# Mutations in a nanobody designed against a Bola-like protein

Target, a Bola-like protein from Guillardia theta: MEKKQITPGLIENKLTQALDATLVKAEDLSDGCGMKFSILIVSPRFDGMPLVERHRAVHAALEKETPDIHALTLKCLTPQQHQAATAS

Starting binder, a nanobody (VHH): EVQLQASGGGLVQAGGSLRLSCAASGSIFKIFYMAWYRQSPGKERELVAKSEGGTLTYADSVKGRFTISNDAAKNTVDLQMNSLKPEDTAVYYCNAIVYRYGDDSVEYHNVWGQGTQVTVSS

Modelled complex:
């Protein structure tokens, strides 16, 4: 069976579509092995959504990829929160 | 470092029961997602049961017979297997996604236990 490798581009495309994100920035922390990622997601859909629900939405969007990802660091922001973090 | 240790497998007669347990050790992490998979010789690993956000999902072949549960205080993921059939014979693997809060992010780790053999004789 052929196993497709998980890439930052795949993650970015899936999350952008699934969450109507205005920014998705994924970084492979496993030297290109597709096993560890750091992901920033900015989406207006997170407005009014508790943090735990934002993170469950991300994991749901990546359901097929999750079994093969060893470590994942998530930062899920509204556009307002992202503007505040970058204005400092 | 988080590790999962699976136990509770063995040989049982058809119609019998086993309880598999999977313990997380040395961890300050909380359980985000938990699952049991199984793999028979010559077949791909298949999902048996999962618990995610309070939603339980079971493979059709085990519905009504198997129950997944967790004990957050003990950091265990258990699978109660009743009315066992010979076709349930497989190596069973526990899987968890665990998490902790970092400074400005949340760290998730996808952890797999070693397999435990379940053999159901007719």
């Amino acid at each position: 069976m052929e196993k497709k490798q998980i890439t930052p581009g795949l993650i970015e495309n899936k999350l952008t579509q699934a969450l109507d994100a205005t920014l998705v920035k994924a970084e492979d922390l496993s030297d290109g092995c597709g096993m560890k990622f750091s992901i920033l997601i900015v989406s207006p859909r997170f407005d009014g959504m508790p943090l735990v629900e934002r993170h469950r939405a991300v994991h749901a969007a990546l359901e097929k990829e999750t079994p093969d990802i060893h470590a994942l660091t998530l930062k899920c922001l509204t556009p307002q929160q992202h503007q505040a973090a970058t204005a400092s | 470092e988080v590790q999962l240790q699976a136990s509770g497998g063995g040989l049982v007669q058809a119609g019998g029961s086993l309880r598999l347990s999977c313990a997380a050790s040395g961890s300050i992490f909380k359980i985000f997602y938990m699952a049991w998979y199984r793999q028979s010789p010559g077949k791909e690993r298949e999902l048996v049961a999962k618990s995610e956000g309070g939603t339980l999902t079971y493979a059709d072949s085990v519905k009504g017979r198997f129950t997944i549960s967790n004990d957050a205080a003990k950091n265990t993921v258990d699978l109660q297997m009743n009315s066992l059939k010979p076709e349930d014979t497989a190596v069973y693997y526990c899987n968890a996604i665990v998490y902790r809060y970092g400074d400005d992010s949340v760290e998730y780790h996808n952890v797999w236990g070693q397999g435990t053999q379940v053999t159901v004789s007719s």

The site comprised helical target residues from L51 to D68, the loop residues I69 and H70, and a strand from A71 to K75. The binder's CDR3 ran along this loop and strand, pairing backbone to backbone through V106, Y108 and N110. Binder F32 lay against target R56 and H59, while binder K50 and D104 formed salt bridges with target E63 and K75, respectively.

All structures and binding effects described here were computed, not measured. Residues are numbered sequentially along each chain, without an antibody scheme. Every mutation was in the binder, and each mutant was built on and compared with the reference, the best design up to that point.

## 1. G53Y and Y108W

G53 in CDR2 grazed target R56. Y108 packed against target H55, H59, L72 and L74 and hydrogen-bonded to H55. The modelled interface deteriorated. Y53 rested on target V52 and R56, but W108 lost H55, and binder F32 lost R56. The larger side chains may have displaced existing contacts.

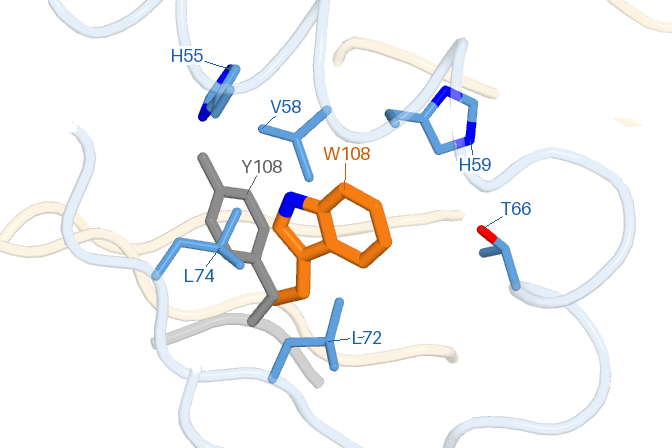
Y108W near target H55, H59, L72 and L74, with the old side chain gray, the new one orange and target residues blue. Each close-up shows one of several predicted models, with close polar atoms joined by dashes; the description keeps to bonds found in a majority of the models.

## 2. F32M and E52S

In CDR1, F32 packed on target R56 and H59 and made a backbone hydrogen bond to R56, which E52 in CDR2 only brushed. The predicted effect was negative. S52 hydrogen-bonded to R56, while M32 kept the packing but lost the backbone bond. Flexible methionine may fit arginine and histidine less well than a flat ring does.

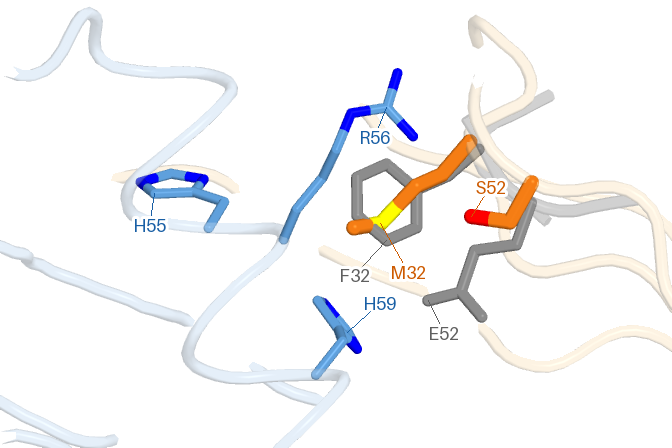
F32M and E52S beside target H55, R56 and H59.

## 3. V106S and N110I

V106 rested on target H55. N110 lay against target H70 and hydrogen-bonded to the backbone of T66, P67 and I69. The modelled interface deteriorated severely, and the binder could not be placed reliably. Isoleucine cannot make asparagine's side-chain hydrogen bonds, a plausible cause, although V106S may have contributed.

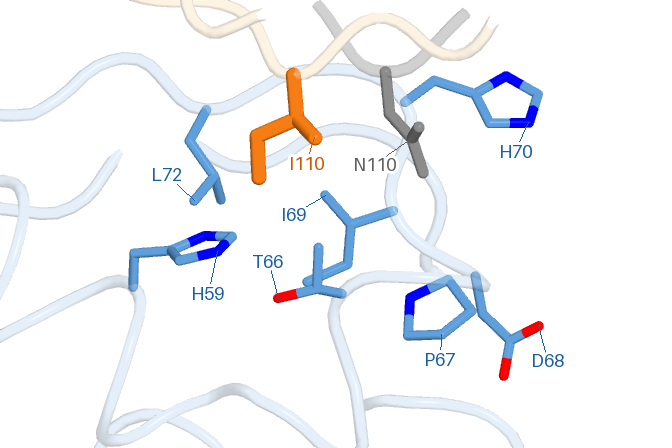
N110I near target T66, P67, I69 and H70.

## 4. F32T and Y101N

F32 lay against target R56 and H59, and Y101 in CDR3 made slight contact with target L51. Together, the mutations had a negative predicted effect. Neither new residue touched the target consistently, and binder I97 lost its packing on target T66. The small polar side chains were probably too short to replace the rings.

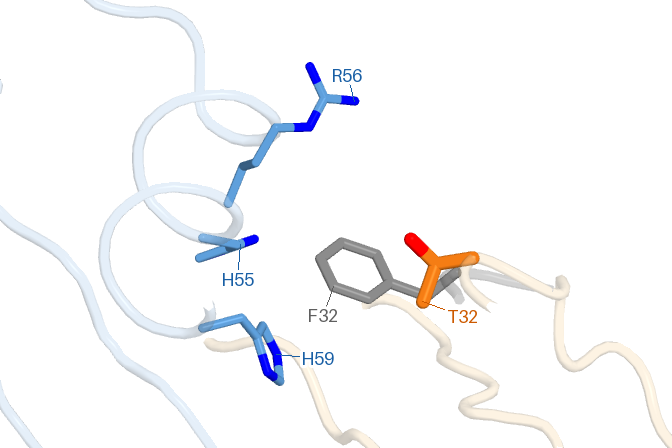
F32T opposite target H55, R56 and H59.

## 5. Y33R and Y108F

Y33 in CDR1 had no lasting target contact, whereas Y108 sat among target H55, H59, L72 and L74, hydrogen-bonding to H55. The modelled interface improved, and this mutant became the reference. R33 formed a salt bridge with target E63. F108 gave up the H55 hydrogen bond but retained all the packing and the backbone pairing with L72. The added charge pair, a more hydrophobic ring beside the leucines, or both could explain the gain.

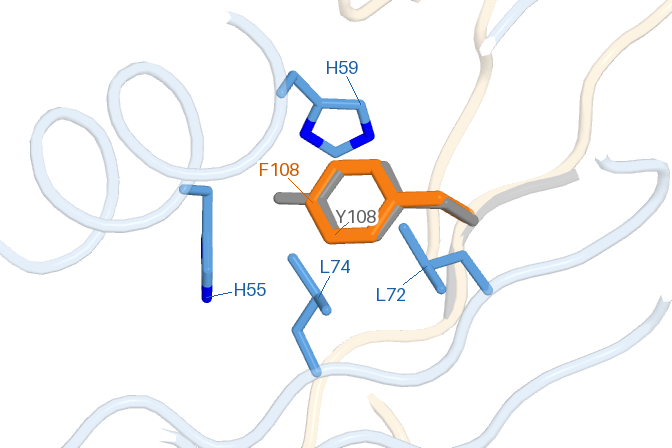
Y108F among target H55, H59, L72 and L74.

## 6. R33H and D104Y

R33 and D104 formed salt bridges with target E63 and K75, respectively. The predicted effect was strongly negative. H33 had no persistent contact, and Y104 only skimmed K75. Replacing both charges with largely neutral rings removed these bridges, which probably accounted for much of the loss.

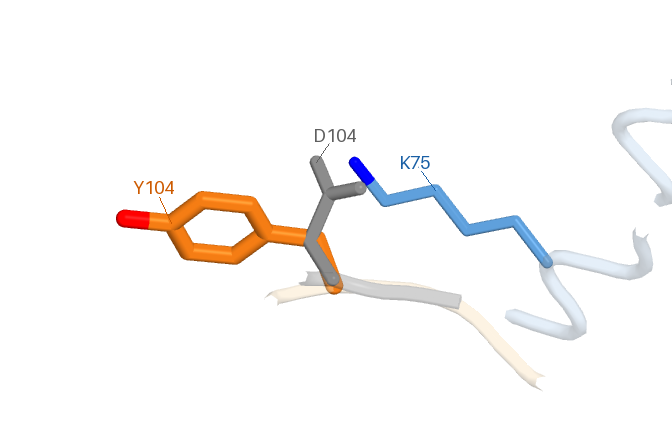
D104Y beside target K75.

## 7. F32I and F108W

In the reference, F32 covered target H55, R56 and H59, while F108 lay between those histidines and target L72 and L74. The modelled interface deteriorated sharply. I32 hardly reached R56. W108 hydrogen-bonded to H59 and shifted toward target T66 and I69, leaving H55 and L74. Tryptophan had also lost H55 in mutant 1, suggesting that it was too large for phenylalanine's place.

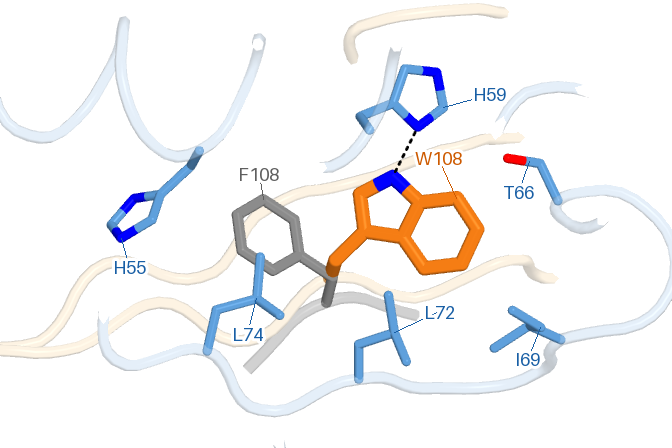
F108W among target H55, H59, T66, I69, L72 and L74.

## 8. E52Q and F108L

E52 by now formed a salt bridge with target R56, and F108 packed on target H55, H59, L72 and L74. A large negative effect was predicted. Neutral Q52 lost the bridge, and L108 kept the leucines but neither histidine. The reference's salt bridge between binder R45 and target D68 also disappeared. Hydrophobicity alone may not suffice at 108, although the lost charge was an equally plausible cause.

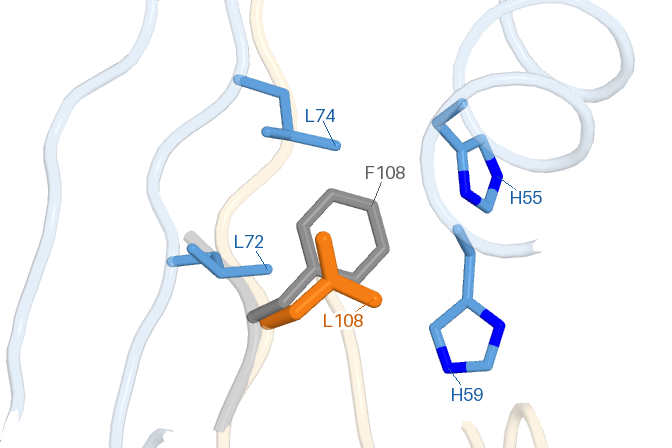
F108L facing target H55, H59, L72 and L74.

## 9. F108I and N110D

F108 packed between the target's helix and strand, and N110 bonded to the backbone of target T66, P67 and I69. The modelled interface deteriorated so far that no dependable binding arrangement emerged. Aspartate resembles asparagine in shape but cannot donate hydrogen bonds to backbone carbonyls. That difference may have compounded the loss of the ring.

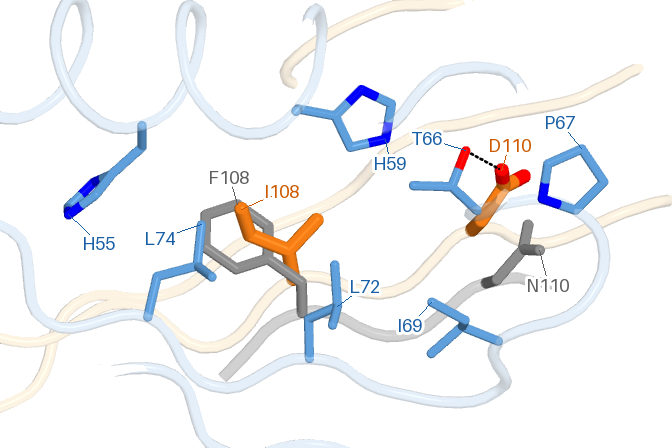
F108I and N110D near target H55, H59, T66, P67, I69 and L72.

## 10. G102L and S105A

Within CDR3, G102 had no regular target contact, and S105 lightly touched target T73 and L74. The predicted effect was neutral, and the reference was retained. L102 grazed T73, while A105 brushed T73, L74 and K75. Such marginal contacts suggested that both positions lay at the rim of the interface.

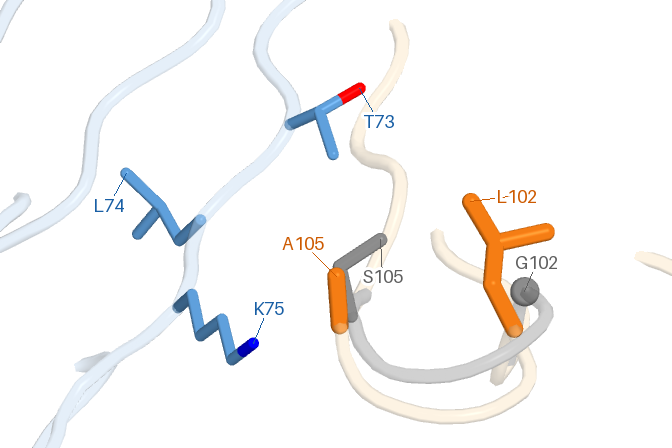
G102L and S105A along target T73, L74 and K75.

## 11. F108L and N110L

F108 and N110 paired through their backbones with target L72 and H70, their side chains meeting the histidines and leucines and the T66–I69 backbone, respectively. The predicted effect was severely negative, with no trustworthy placement of the binder. L108 had still allowed a complex in mutant 8, so losing the polar amide at 110 probably added to the damage.

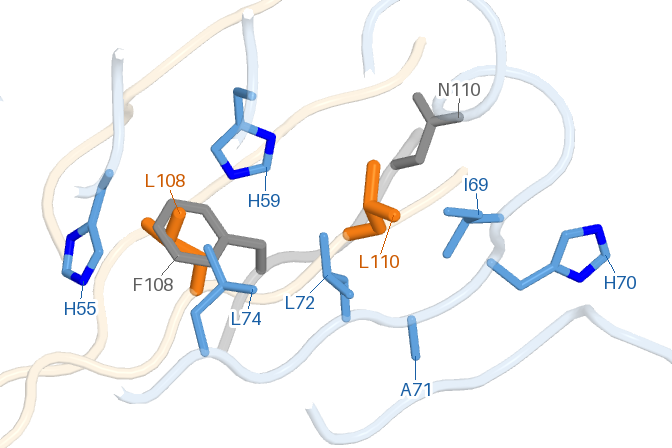
F108L and N110L near target H55, H59, I69, H70, L72 and L74.

## 12. E52Y and F108S

E52 paired its charge with target R56, and F108 contacted target H55, H59, L72 and L74. Here the modelled interface deteriorated greatly. Y52 packed on R56 without a salt bridge. S108 hydrogen-bonded to H59 and stayed paired with the L72 backbone, but lost all the ring's packing. The new contacts apparently could not replace a charge pair and a buried ring.

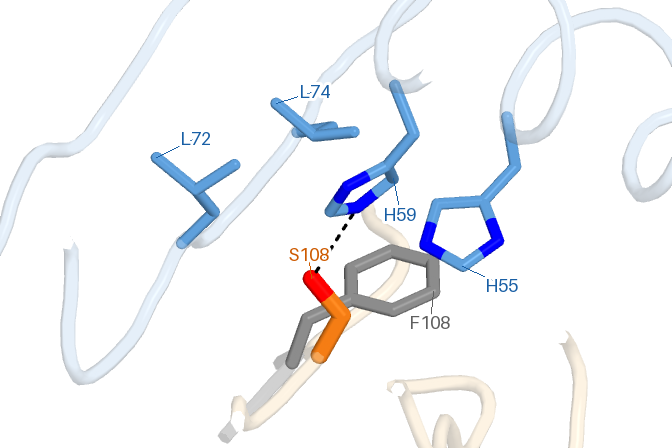
F108S opposite target H55, H59, L72 and L74.

## 13. R33Y and D104E

R33 formed a salt bridge with target E63, and D104 with target K75. The predicted effect was negative. E104 preserved its bridge and packing, whereas the restored Y33 merely grazed target T66. This pointed to a benefit from arginine at 33, although a cost from the longer acid at 104 could not be excluded.

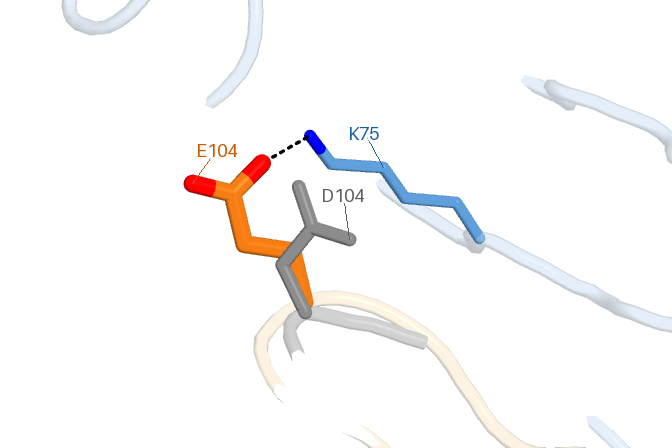
D104E next to target K75.

## 14. I97Y and N110R

I97 in CDR3 rested on target T66, near the bonds from N110 to the backbone of target T66, P67 and I69. The modelled interface deteriorated markedly. Y97 packed on and hydrogen-bonded to target H59. R110 kept the bond to T66 but lost those to P67 and I69, and binder R45 lost its bridge to target D68. The bulkier pair may have crowded a site suited to compact residues.

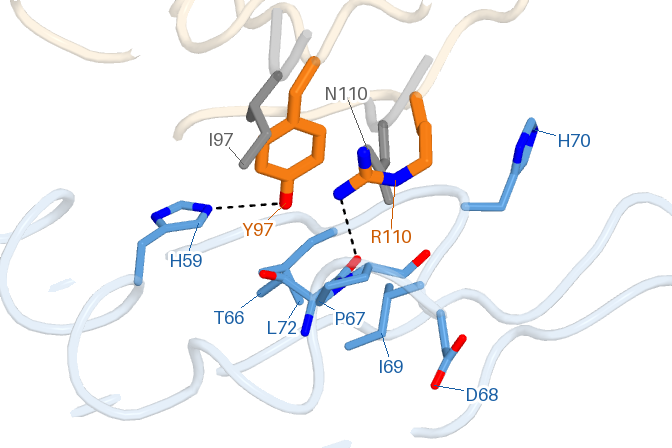
I97Y and N110R near target H59, T66, P67, I69 and H70.

## 15. S105G and V106T

S105 skimmed target T73 and L74, while V106 packed on target H55 and paired with the L74 backbone. The predicted effect was positive, making this mutant the new reference. Threonine, similar in shape to valine, kept those contacts and added a hydrogen bond to H55. Binder Y101 also settled on target L51, while G105 remained peripheral. The new hydroxyl may have helped, as may glycine's backbone freedom.

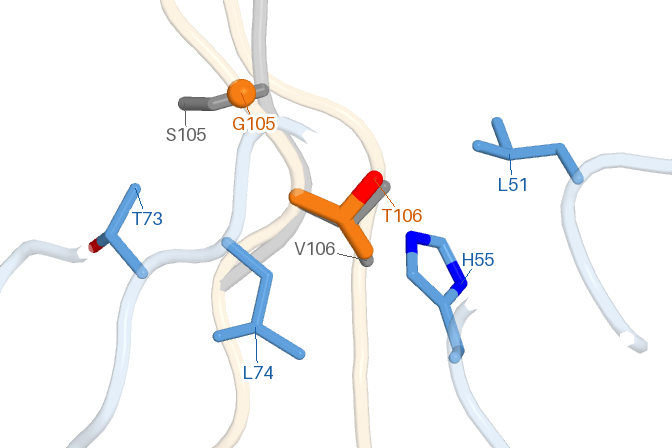
S105G and V106T near target L51, H55, T73 and L74.

## 16. F108L and N110T

F108 lay among target H55, H59, L72 and L74, and N110 was bonded to the backbone around target T66–H70. Substantial deterioration of the modelled interface followed. L108 touched only H55, T110 scarcely reached I69 and H70, and both lost their backbone pairing. Binder Y99 gained a hydrogen bond to H55, apparently without compensating. Threonine, though polar, probably lacked the reach and geometry of asparagine.

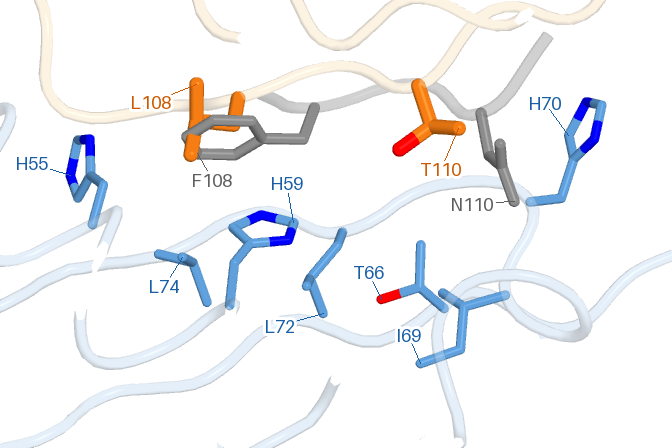
F108L and N110T near target H55, H59, I69, H70, L72 and L74.

## 17. Y101R and G102L

Y101 packed on target L51, and G102 made no consistent target contact. The modelled interface was about as good as before, so the reference stood. R101 also packed on L51, and L102 brushed target T73. Binder D104 gained packing on target K75, while the hydrogen bonds from binder F32 to R56 and T106 to H55 were lost. Either these changes offset each other or neither bond was decisive.

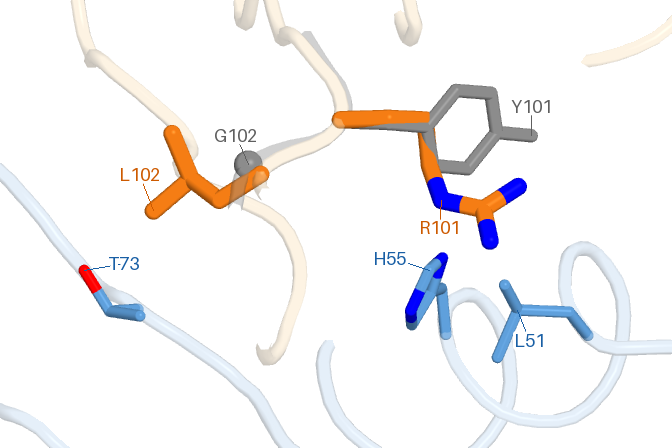
Y101R and G102L near target L51, H55 and T73.

## Final design and the target's preferences

Mutant 15 was the best overall, carrying Y33R, S105G, V106T and Y108F. Its modelled interface was confidently predicted and greatly improved over the start.

Final sequence: EVQLQASGGGLVQAGGSLRLSCAASGSIFKIFRMAWYRQSPGKERELVAKSEGGTLTYADSVKGRFTISNDAAKNTVDLQMNSLKPEDTAVYYCNAIVYRYGDDGTEFHNVWGQGTQVTVSS

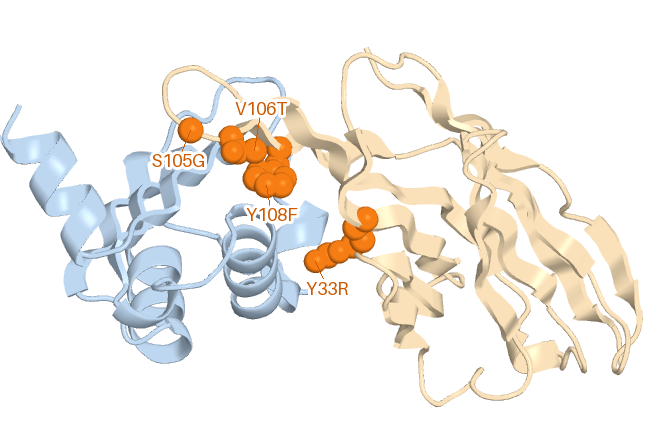
The final complex, with the target pale blue, the binder pale orange and side chains that differ from the start as orange spheres.

Because mutations came in pairs, preferences at single positions remained inferences. The predictions favored a CDR3 paired with the backbone of target H70, L72 and L74. Along it, they favored asparagine at 110 to bond with the T66, P67 and I69 backbone, and phenylalanine at 108 to fill the space among H55, H59, L72 and L74. Threonine at 106, beside target H55, did well together with glycine at 105. Phenylalanine at 32 was preferred against target H55, R56 and H59.

Around this core, the predictions favored complementary charges: binder E52 with target R56, K50 with E63, D104 with K75, and R45 with D68. Arginine at 33 also appeared useful, although its bridge to target E63 was not among the final model's contacts. Binder positions 101, 102 and 105 tolerated some variation.

The changes to avoid, by these predictions, were replacing N110 or F32, neutralizing the acids at 52 and 104, and putting tryptophan, an aliphatic residue or serine at 108.